# An antibody Fv against a Eubacteriales biotin-requiring enzyme

## The starting design and how it sits

The starting design is an antibody Fv directed at a biotin-requiring enzyme from Eubacteriales, possibly a single domain of it. Every structure here, and every gain, loss or tie, is computed rather than measured.

Target sequence: MKTYKITVNGKVYEVTVEEASANETASVKAAPAAPVSSGSSADEKIEAPIQGTILSMKVQAGSVVKKGQILAILEAMKLENEIVSPFDGTVSSVSAKDGQVVDSGALLLTIAAK

Starting design: VH: QVQLVQSGAEVKKPGSSVKVSCKASGGTLDKKKISWVRQAPGQGLEWMGWIIRFYGMINYAQKFQGRVIITADESSNTAYMELNSLKSEDTAVYYCAKSGGGDNNDGDDGGGNNFVIWGQGTMVTVSS VL: DIVLTQTPLSLPVSLGDQASISCRSSQSLLHSNGNTYLHWYLQKPGQSPKLLIYKVSNRASGVPDRFSGSGSGTDFTLKISRVEAEDLGVYFCSQSLDNESITFGAGTKLELK

The two are predicted to dock like this:
Amino acid sequence: MKTYKITVNGKVYEVTVEEASANETASVKAAPAAPVSSGSSADEKIEAPIQGTILSMKVQAGSVVKKGQILAILEAMKLENEIVSPFDGTVSSVSAKDGQVVDSGALLLTIAAK
Amino acid sequence: QVQLVQSGAEVKKPGSSVKVSCKASGGTLDKKKISWVRQAPGQGLEWMGWIIRFYGMINYAQKFQGRVIITADESSNTAYMELNSLKSEDTAVYYCAKSGGGDNNDGDDGGGNNFVIWGQGTMVTVSS
Amino acid sequence: DIVLTQTPLSLPVSLGDQASISCRSSQSLLHSNGNTYLHWYLQKPGQSPKLLIYKVSNRASGVPDRFSGSGSGTDFTLKISRVEAEDLGVYFCSQSLDNESITFGAGTKLELK
């Protein structure tokens, strides 16, 4: 991890960068200390909005999704609630399973945004 | 840190409506539960309802069903509570509150609790 | 709606006292996920409420360890081991077992004798 100092419009910023792996946005070396990590736009977490039961997960790691696409069905408030993707992307991990009882804020999956 | 700033105090006549705004800074409201709670002078707290705009999820307390409308606008990062057919007993301080947890570094996540971050409150006085 | 009954409604104390506030629920607040959805808030004079304790016993960030919560099922207690002046105000319990109805106790005013 490398930290770089970057001057923009006469202001100096200190940023930490990590190298991206294949298929990622190229890293720019600047002055803050840093290893450069992969996943240039940090994966977005999709969490349970309320407590309930996961009836079904509709995607798996590697799934390509569009904004508004159903990712999971959460039973709560005596209803089946559709948990949808906030953006286009690729599912990077799935943490929740069918039948799992969850708390509000439980991690369901992550998406690498396009 | 997320902060919630509400619109200013209002004086209303019986039978009218009020719309209180709740603007967030330092984080987005869109995927978060935004709740409305009121407190009449010298009284306790009363939950009115909540919204999670991104998931299209809205719930109203039974007492206010039919009189309250809770909305949120993604582009302005602002939630709203409208209370119709006002009566003198609707005189209260109206609070918005944001749930904790999540992906935006909201500070204390409160274990997903409904009322982790509170607005400053909006006094609504209903009198002739 | 789930009714929360707080006792006492007024609690006069001296600074340095231990204080104890009870909250009783009309039904169990235990969810099938294993969590119990009972929370405590403090409202200091002229301020918005502030979260103290969530899910029975978890202190929110920045809350001193003189505050502790306990209980299960329908009976819950908030304790302050040594009351300080900044602790004065009204304490509310709240439940969020389901998201169709969220309720509060009537409040307990912690005040100086």

Numbering runs sequentially along each chain and follows no antibody scheme. Binder residues are marked heavy or light, and all others belong to the target.

Heavy CDR2 lays Trp50, Ile52, Phe54, Tyr55 and Met57 over a largely hydrophobic target surface that includes Pro49, Ile50, Met77, Ile83 and Pro86. The light chain makes more polar contacts. Light Ser96, Leu97 and Asn99 hydrogen-bond to target Gln51, while light Asn35, Tyr37 and Lys55 surround target Asp103. Each design below is made from, and compared with, the best design so far.

## The heavy loops and the light contacts near target Asp103

The first design changes heavy tyrosine 55 to lysine, heavy glycine 101 to glutamate and light asparagine 33 to leucine. It ranks far worse. Originally, heavy Tyr55 rests on Pro49 and Ile83, light Asn33 hydrogen-bonds to the Val102 backbone, and heavy Gly101 has no steady partner. The mutant cannot be placed reliably, so a cost from losing the ring or the amide is only an inference.

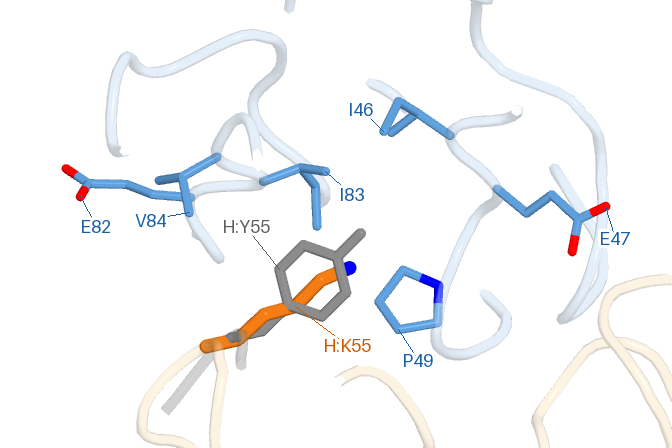
Heavy tyrosine 55 to lysine, overlaid on the earlier pose, with the old side chain gray, the new one orange and target residues such as Pro49 and Ile83 blue. The close-ups each come from a single predicted structure, whose polar contacts are dashed; some don't hold up in repeat predictions, and the text doesn't count them.

Mutating heavy asparagine 113 to aspartate improves the modelled interface, and this becomes the best design so far. The asparagine has no stable contact, whereas in a shifted pose the aspartate hydrogen-bonds to Gln51 and Ser104. A carboxylate is a strong acceptor, and these bonds seem to outweigh repulsion from nearby Asp103.

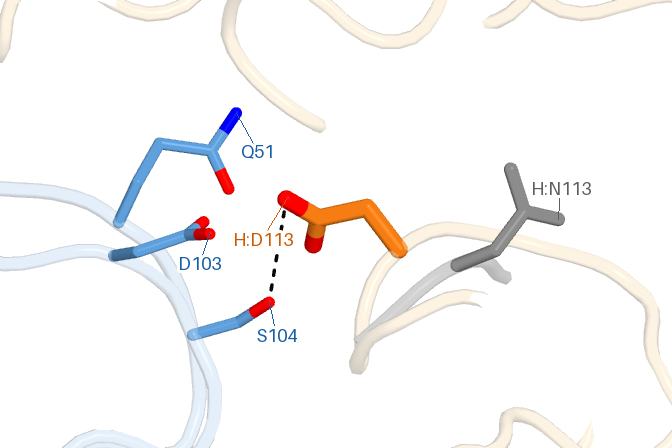
Heavy asparagine 113 to aspartate, with target Gln51, Asp103 and Ser104.

With heavy lysine 31 to arginine, light tyrosine 37 to leucine and light lysine 55 to asparagine, computed binding goes down sharply. Beforehand, heavy Lys31 pairs with Glu44, light Tyr37 hydrogen-bonds to Asp103, and light Lys55 forms a salt bridge with the same aspartate. No dependable pose emerges, but depriving Asp103 of both a hydroxyl and a positive charge is a plausible cause.

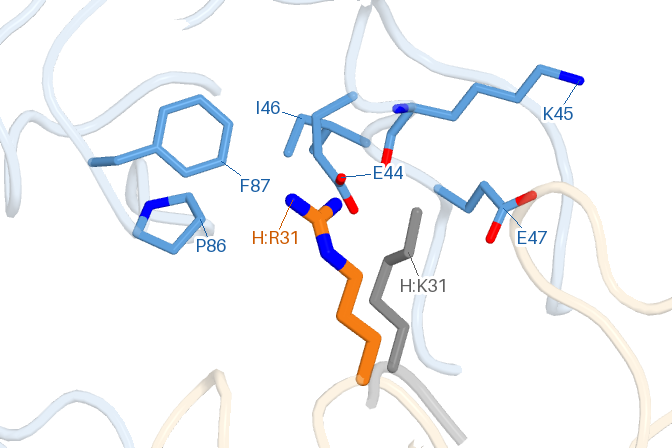
Heavy lysine 31 to arginine, overlaid on the earlier pose near target Glu44 and Lys45.

A design combining heavy tyrosine 55 to leucine, heavy glycine 112 to aspartate and light asparagine 99 to arginine is far inferior by the score. The original residues all make hydrogen bonds: heavy Tyr55 to the Glu47 backbone, heavy Gly112 through its own backbone to Ser104, and light Asn99 to Gln51. The mutant's placement is too uncertain to show which are lost.

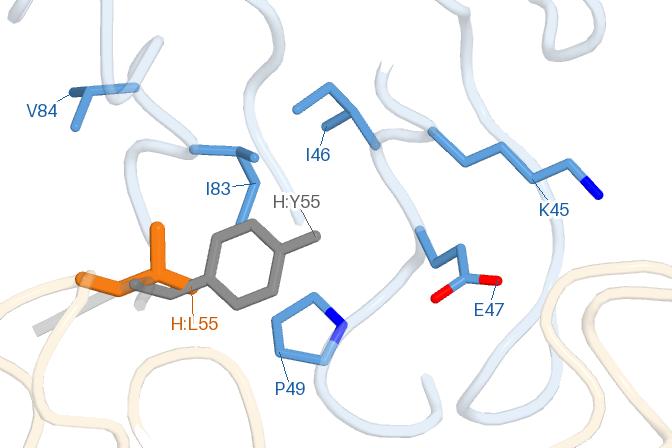
Heavy tyrosine 55 to leucine, overlaid on the earlier pose near target Glu47, Pro49 and Ile83.

Changing heavy phenylalanine 54 to tryptophan, heavy asparagine 59 to valine and light lysine 55 to arginine makes the modelled interface deteriorate greatly. Light Arg55 preserves the salt bridge, but heavy Trp54 keeps Pro86 while losing Ile46. The pose moves, bringing heavy Val59 against Tyr13 and taking heavy Trp50 off Met77. The larger ring may fit poorly, though its effect is not isolated.

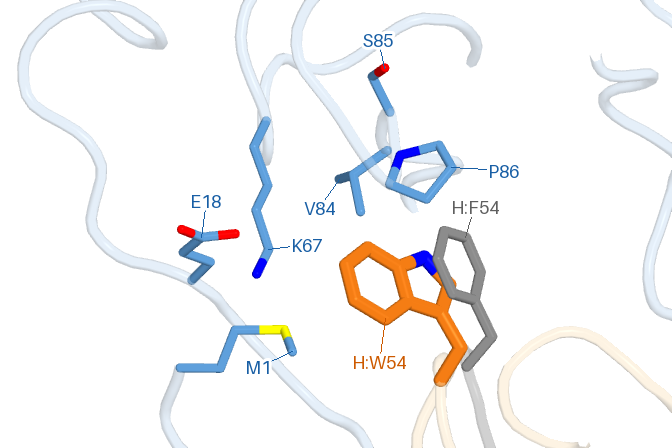
Heavy phenylalanine 54 to tryptophan, shown in the new pose with target Val84, Ser85 and Pro86.

The next design carries heavy asparagine 105 to glutamine, light tyrosine 37 to leucine and light glutamate 100 to serine, and ranks much worse. Neither residue at heavy 105 engages the target. Light Leu37 cannot hydrogen-bond to Asp103 and only grazes Gln51, while light Ser100 nearly loses Met77. Light Asn33 and Asn99 also lose hydrogen bonds, suggesting a wider loosening of the polar network.

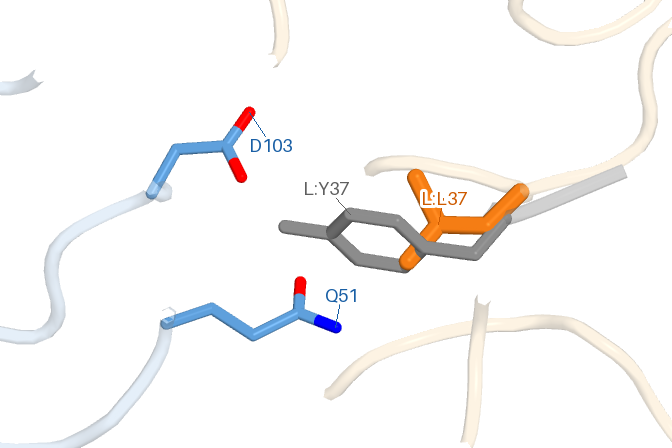
Light tyrosine 37 to leucine, with target Gln51 and Asp103.

## The acidic residues of the target

Heavy lysine 31 to isoleucine, made alone, sends computed binding down. The lysine forms a salt bridge with Glu44 and a hydrogen bond to the Lys45 backbone. Isoleucine's side chain can do neither and finds no lasting contact, so this edge appears to prefer a positively charged donor.

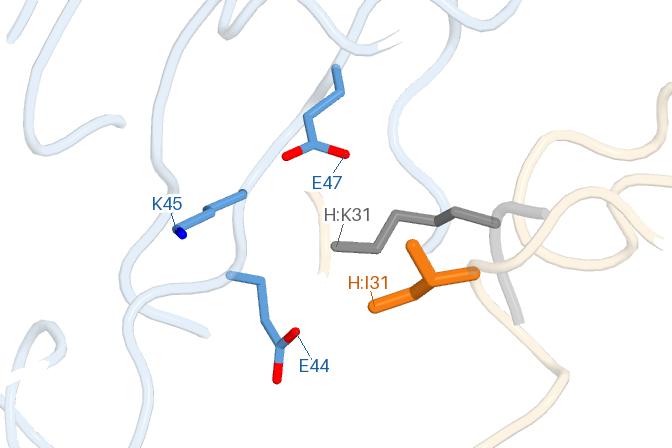
Heavy lysine 31 to isoleucine, with target Glu44, Lys45 and Glu47.

Light asparagine 35 to aspartate, light serine 96 to leucine and light leucine 97 to glutamine together give a far inferior score. At light 35, a hydrogen bond to Asp103 gives way to a like charge beside it. The pose shifts, and light 96 and 97 lose their backbone bonds to Gln51. Side chains can disturb backbone contacts, here perhaps by altering how the loop sits.

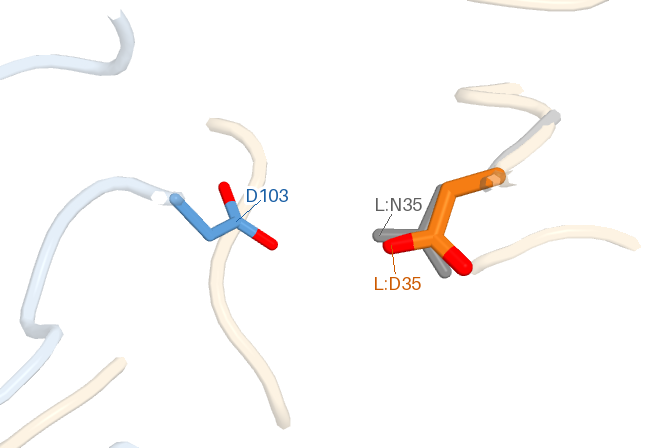
Light asparagine 35 to aspartate, shown in the new pose with target Asp103.

Another design joins heavy tyrosine 55 to lysine, heavy asparagine 105 to tyrosine and light lysine 55 to tyrosine. The modelled interface deteriorates severely. No trustworthy pose is found, but removing both the ring over Pro49 and the charge facing Asp103 probably contributes.

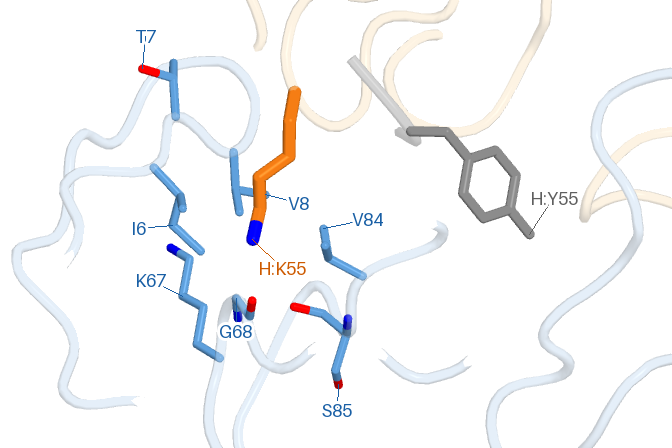
Heavy tyrosine 55 to lysine, overlaid on the earlier pose, with target residues including Val8, Lys67 and Val84.

## Around target Pro49, Ile50 and Met77

With heavy lysine 33 to arginine, heavy aspartate 106 to proline and light glutamate 100 to threonine, computed binding goes up, and all three are carried forward. Heavy Lys33 only brushes Ile50, whereas the arginine hydrogen-bonds to the Pro49 backbone and to Ser104. Heavy Pro106 and light Thr100 have no steady partners, and Met77 now meets light Asp98 instead of light 100 and heavy Trp50. Arginine's reach is a plausible explanation, although this design cannot separate the mutations.

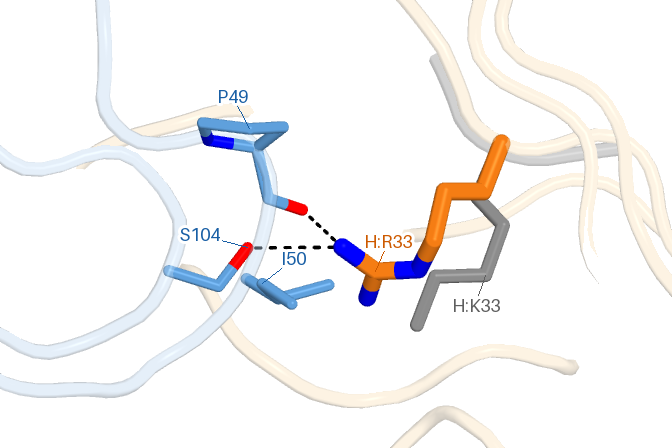
Heavy lysine 33 to arginine, shown in the new pose with target Pro49, Ile50 and Ser104.

Heavy lysine 32 to tyrosine, heavy phenylalanine 115 to leucine and light asparagine 99 to histidine come next. The design is superior by the score and becomes the best so far. Light His99 gives up the asparagine's bond to Gln51 but extends its packing from Ile50 to Ala76 and Met77, a nonpolar patch that may suit a ring. Neither heavy position touches the target consistently, so any contribution from them is presumably indirect.

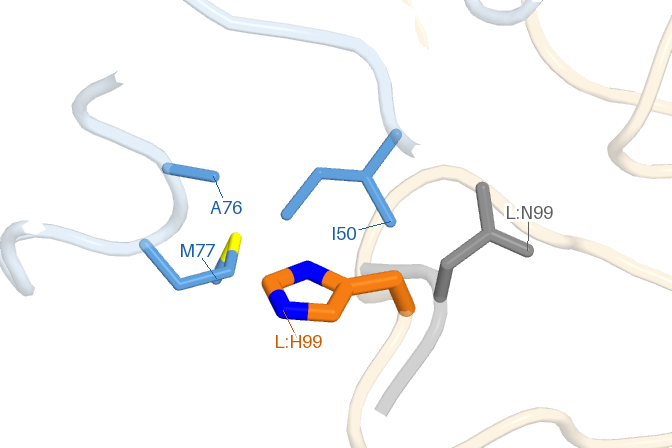
Light asparagine 99 to histidine, shown in the new pose with target Ile50, Ala76 and Met77.

On its own, heavy arginine 33 to asparagine ranks far worse. The bond to the Pro49 backbone disappears, and light CDR3 rearranges its contacts around Ala76 and Met77. Asparagine is probably too short, and since lysine also fails to make this bond, the long guanidinium-tipped side chain seems to matter beyond its charge.

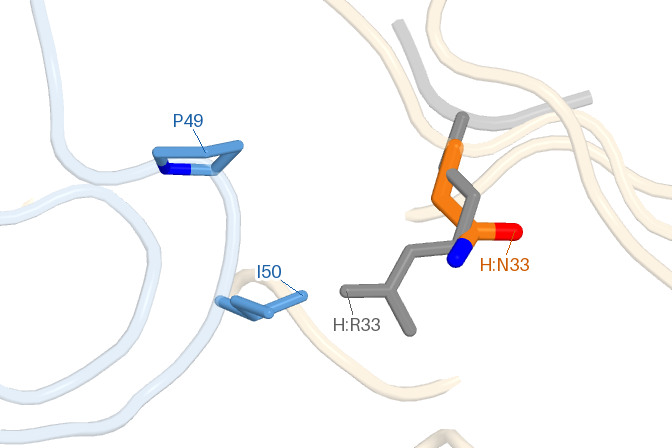
Heavy arginine 33 to asparagine, with target Pro49 and Ile50.

## The flanks at target Val101 and Pro86

Mutating light serine 32 to valine leaves computed binding about level, and the serine stays. Valine turns a glancing contact with Val101 into proper packing, but extra hydrophobic contact here apparently adds little.

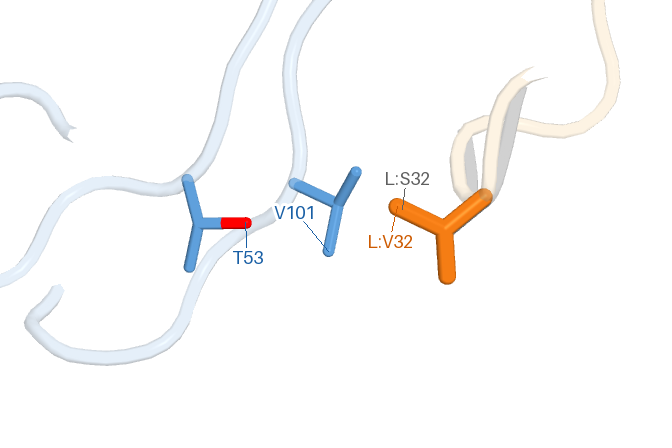
Light serine 32 to valine, with target Thr53 and Val101.

After heavy phenylalanine 54 to leucine, heavy aspartate 113 to glutamate and light leucine 97 to valine, the modelled interface deteriorates greatly. Heavy Phe54 lies against Glu44, Ile46, Pro86 and Phe87, while the leucine, in a shifted pose, meets Val84 and Pro86. Heavy Glu113 remains near the like charge of Asp103, and light Val97 loses the backbone bond to Gln51. Even conservative mutations, taken together, seem able to unseat the loops.

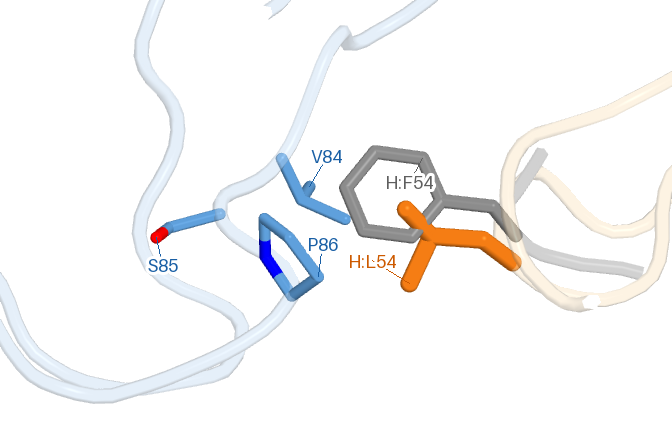
Heavy phenylalanine 54 to leucine, shown in the new pose with target Val84, Ser85 and Pro86.

## The target loops bearing Gln51 and Ser104

A design with heavy arginine 33 to valine, heavy glycine 112 to threonine and light tyrosine 37 to threonine is far inferior by the score. The replaced residues hydrogen-bond to Pro49, Ser104 and Asp103, respectively. The new contacts cannot be modelled with confidence, but short branched side chains are unlikely to reach as far as arginine and tyrosine.

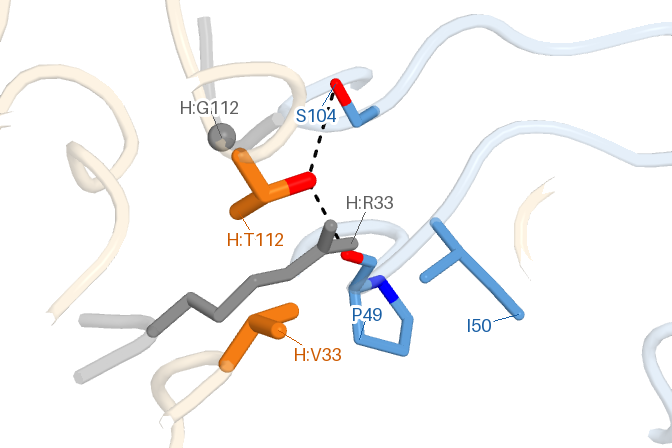
Heavy glycine 112 to threonine and heavy arginine 33 to valine, with target Pro49, Ile50 and Ser104.

Combining heavy lysine 31 to glutamine, heavy tryptophan 50 to phenylalanine and light serine 96 to glutamine drives computed binding steeply down. Light Gln96 retains its backbone bond to Gln51, but heavy Gln31 leaves Glu44 for Pro86, and heavy 50 trades Ile50 for Met77. As the pose moves, heavy Phe54 slips off Ile46 and Phe87. The lost salt bridge may contribute, as with isoleucine at heavy 31.

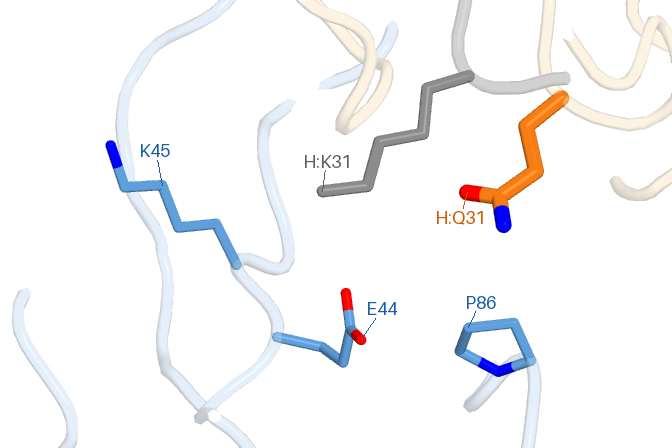
Heavy lysine 31 to glutamine, with target Glu44, Lys45 and Pro86.

Light tyrosine 37 to asparagine, as a single mutation, ranks much worse. The tyrosine presses against Gln51 and Asp103 and hydrogen-bonds to the latter, while asparagine scarcely reaches either. The pose changes, heavy Lys31 loses its salt bridge, and heavy Phe54 again leaves Ile46 and Phe87. This tyrosine thus appears to help position the whole Fv.

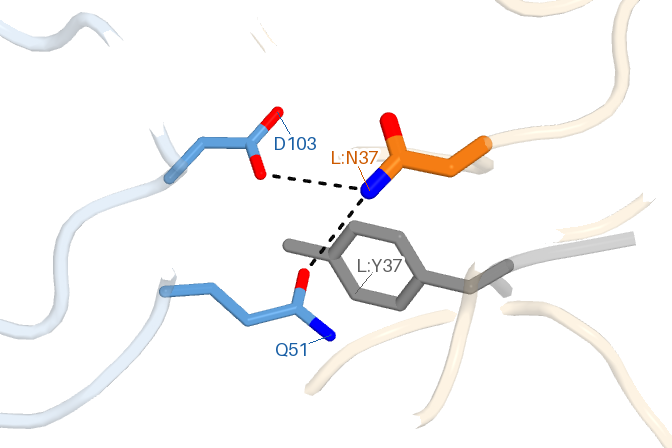
Light tyrosine 37 to asparagine, with target Gln51 and Asp103.

## The whole interface

The best design overall ranks far better than the start. It carries heavy Tyr32, Arg33, Pro106, Asp113 and Leu115, with light His99 and Thr100.

Final design: VH: QVQLVQSGAEVKKPGSSVKVSCKASGGTLDKYRISWVRQAPGQGLEWMGWIIRFYGMINYAQKFQGRVIITADESSNTAYMELNSLKSEDTAVYYCAKSGGGDNNPGDDGGGDNLVIWGQGTMVTVSS VL: DIVLTQTPLSLPVSLGDQASISCRSSQSLLHSNGNTYLHWYLQKPGQSPKLLIYKVSNRASGVPDRFSGSGSGTDFTLKISRVEAEDLGVYFCSQSLDHTSITFGAGTKLELK

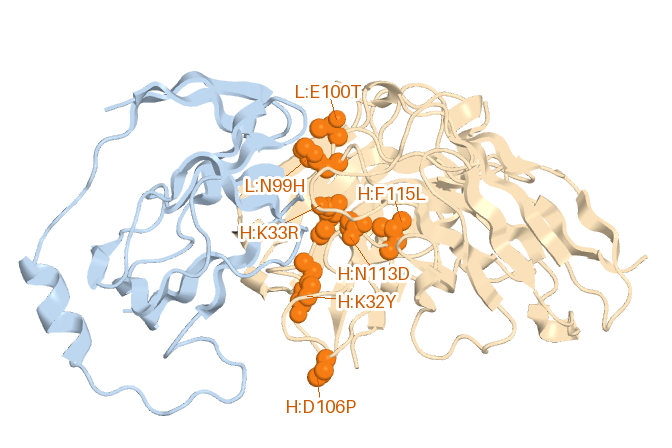
The final complex, with the target pale blue, the binder pale orange and the side chains that differ from the start as orange spheres.

The predictions favor side chains with the reach and chemistry to meet the target's acids and backbone. Single mutations give the clearest support to light Tyr37 at Gln51 and Asp103, heavy Arg33 at the Pro49 backbone, and heavy Lys31 at Glu44. Aspartate is also preferred over asparagine at heavy 113, although its initial hydrogen bonds are absent from the final model.

Combined mutations give less certain support to aromatic heavy Phe54 and Tyr55 on the hydrophobic surface around Pro49 and Pro86, and to light His99 beside Ile50 and Met77. The same goes for a neutral donor at light 35 and a positive charge at light 55, both facing Asp103, and for a light CDR3 backbone held against Gln51.

The changes to avoid, by these predictions, are shortening light Tyr37 or heavy Arg33, neutralizing heavy Lys31 and, more tentatively, placing an acid at light 35 or replacing the aromatic residues of heavy CDR2.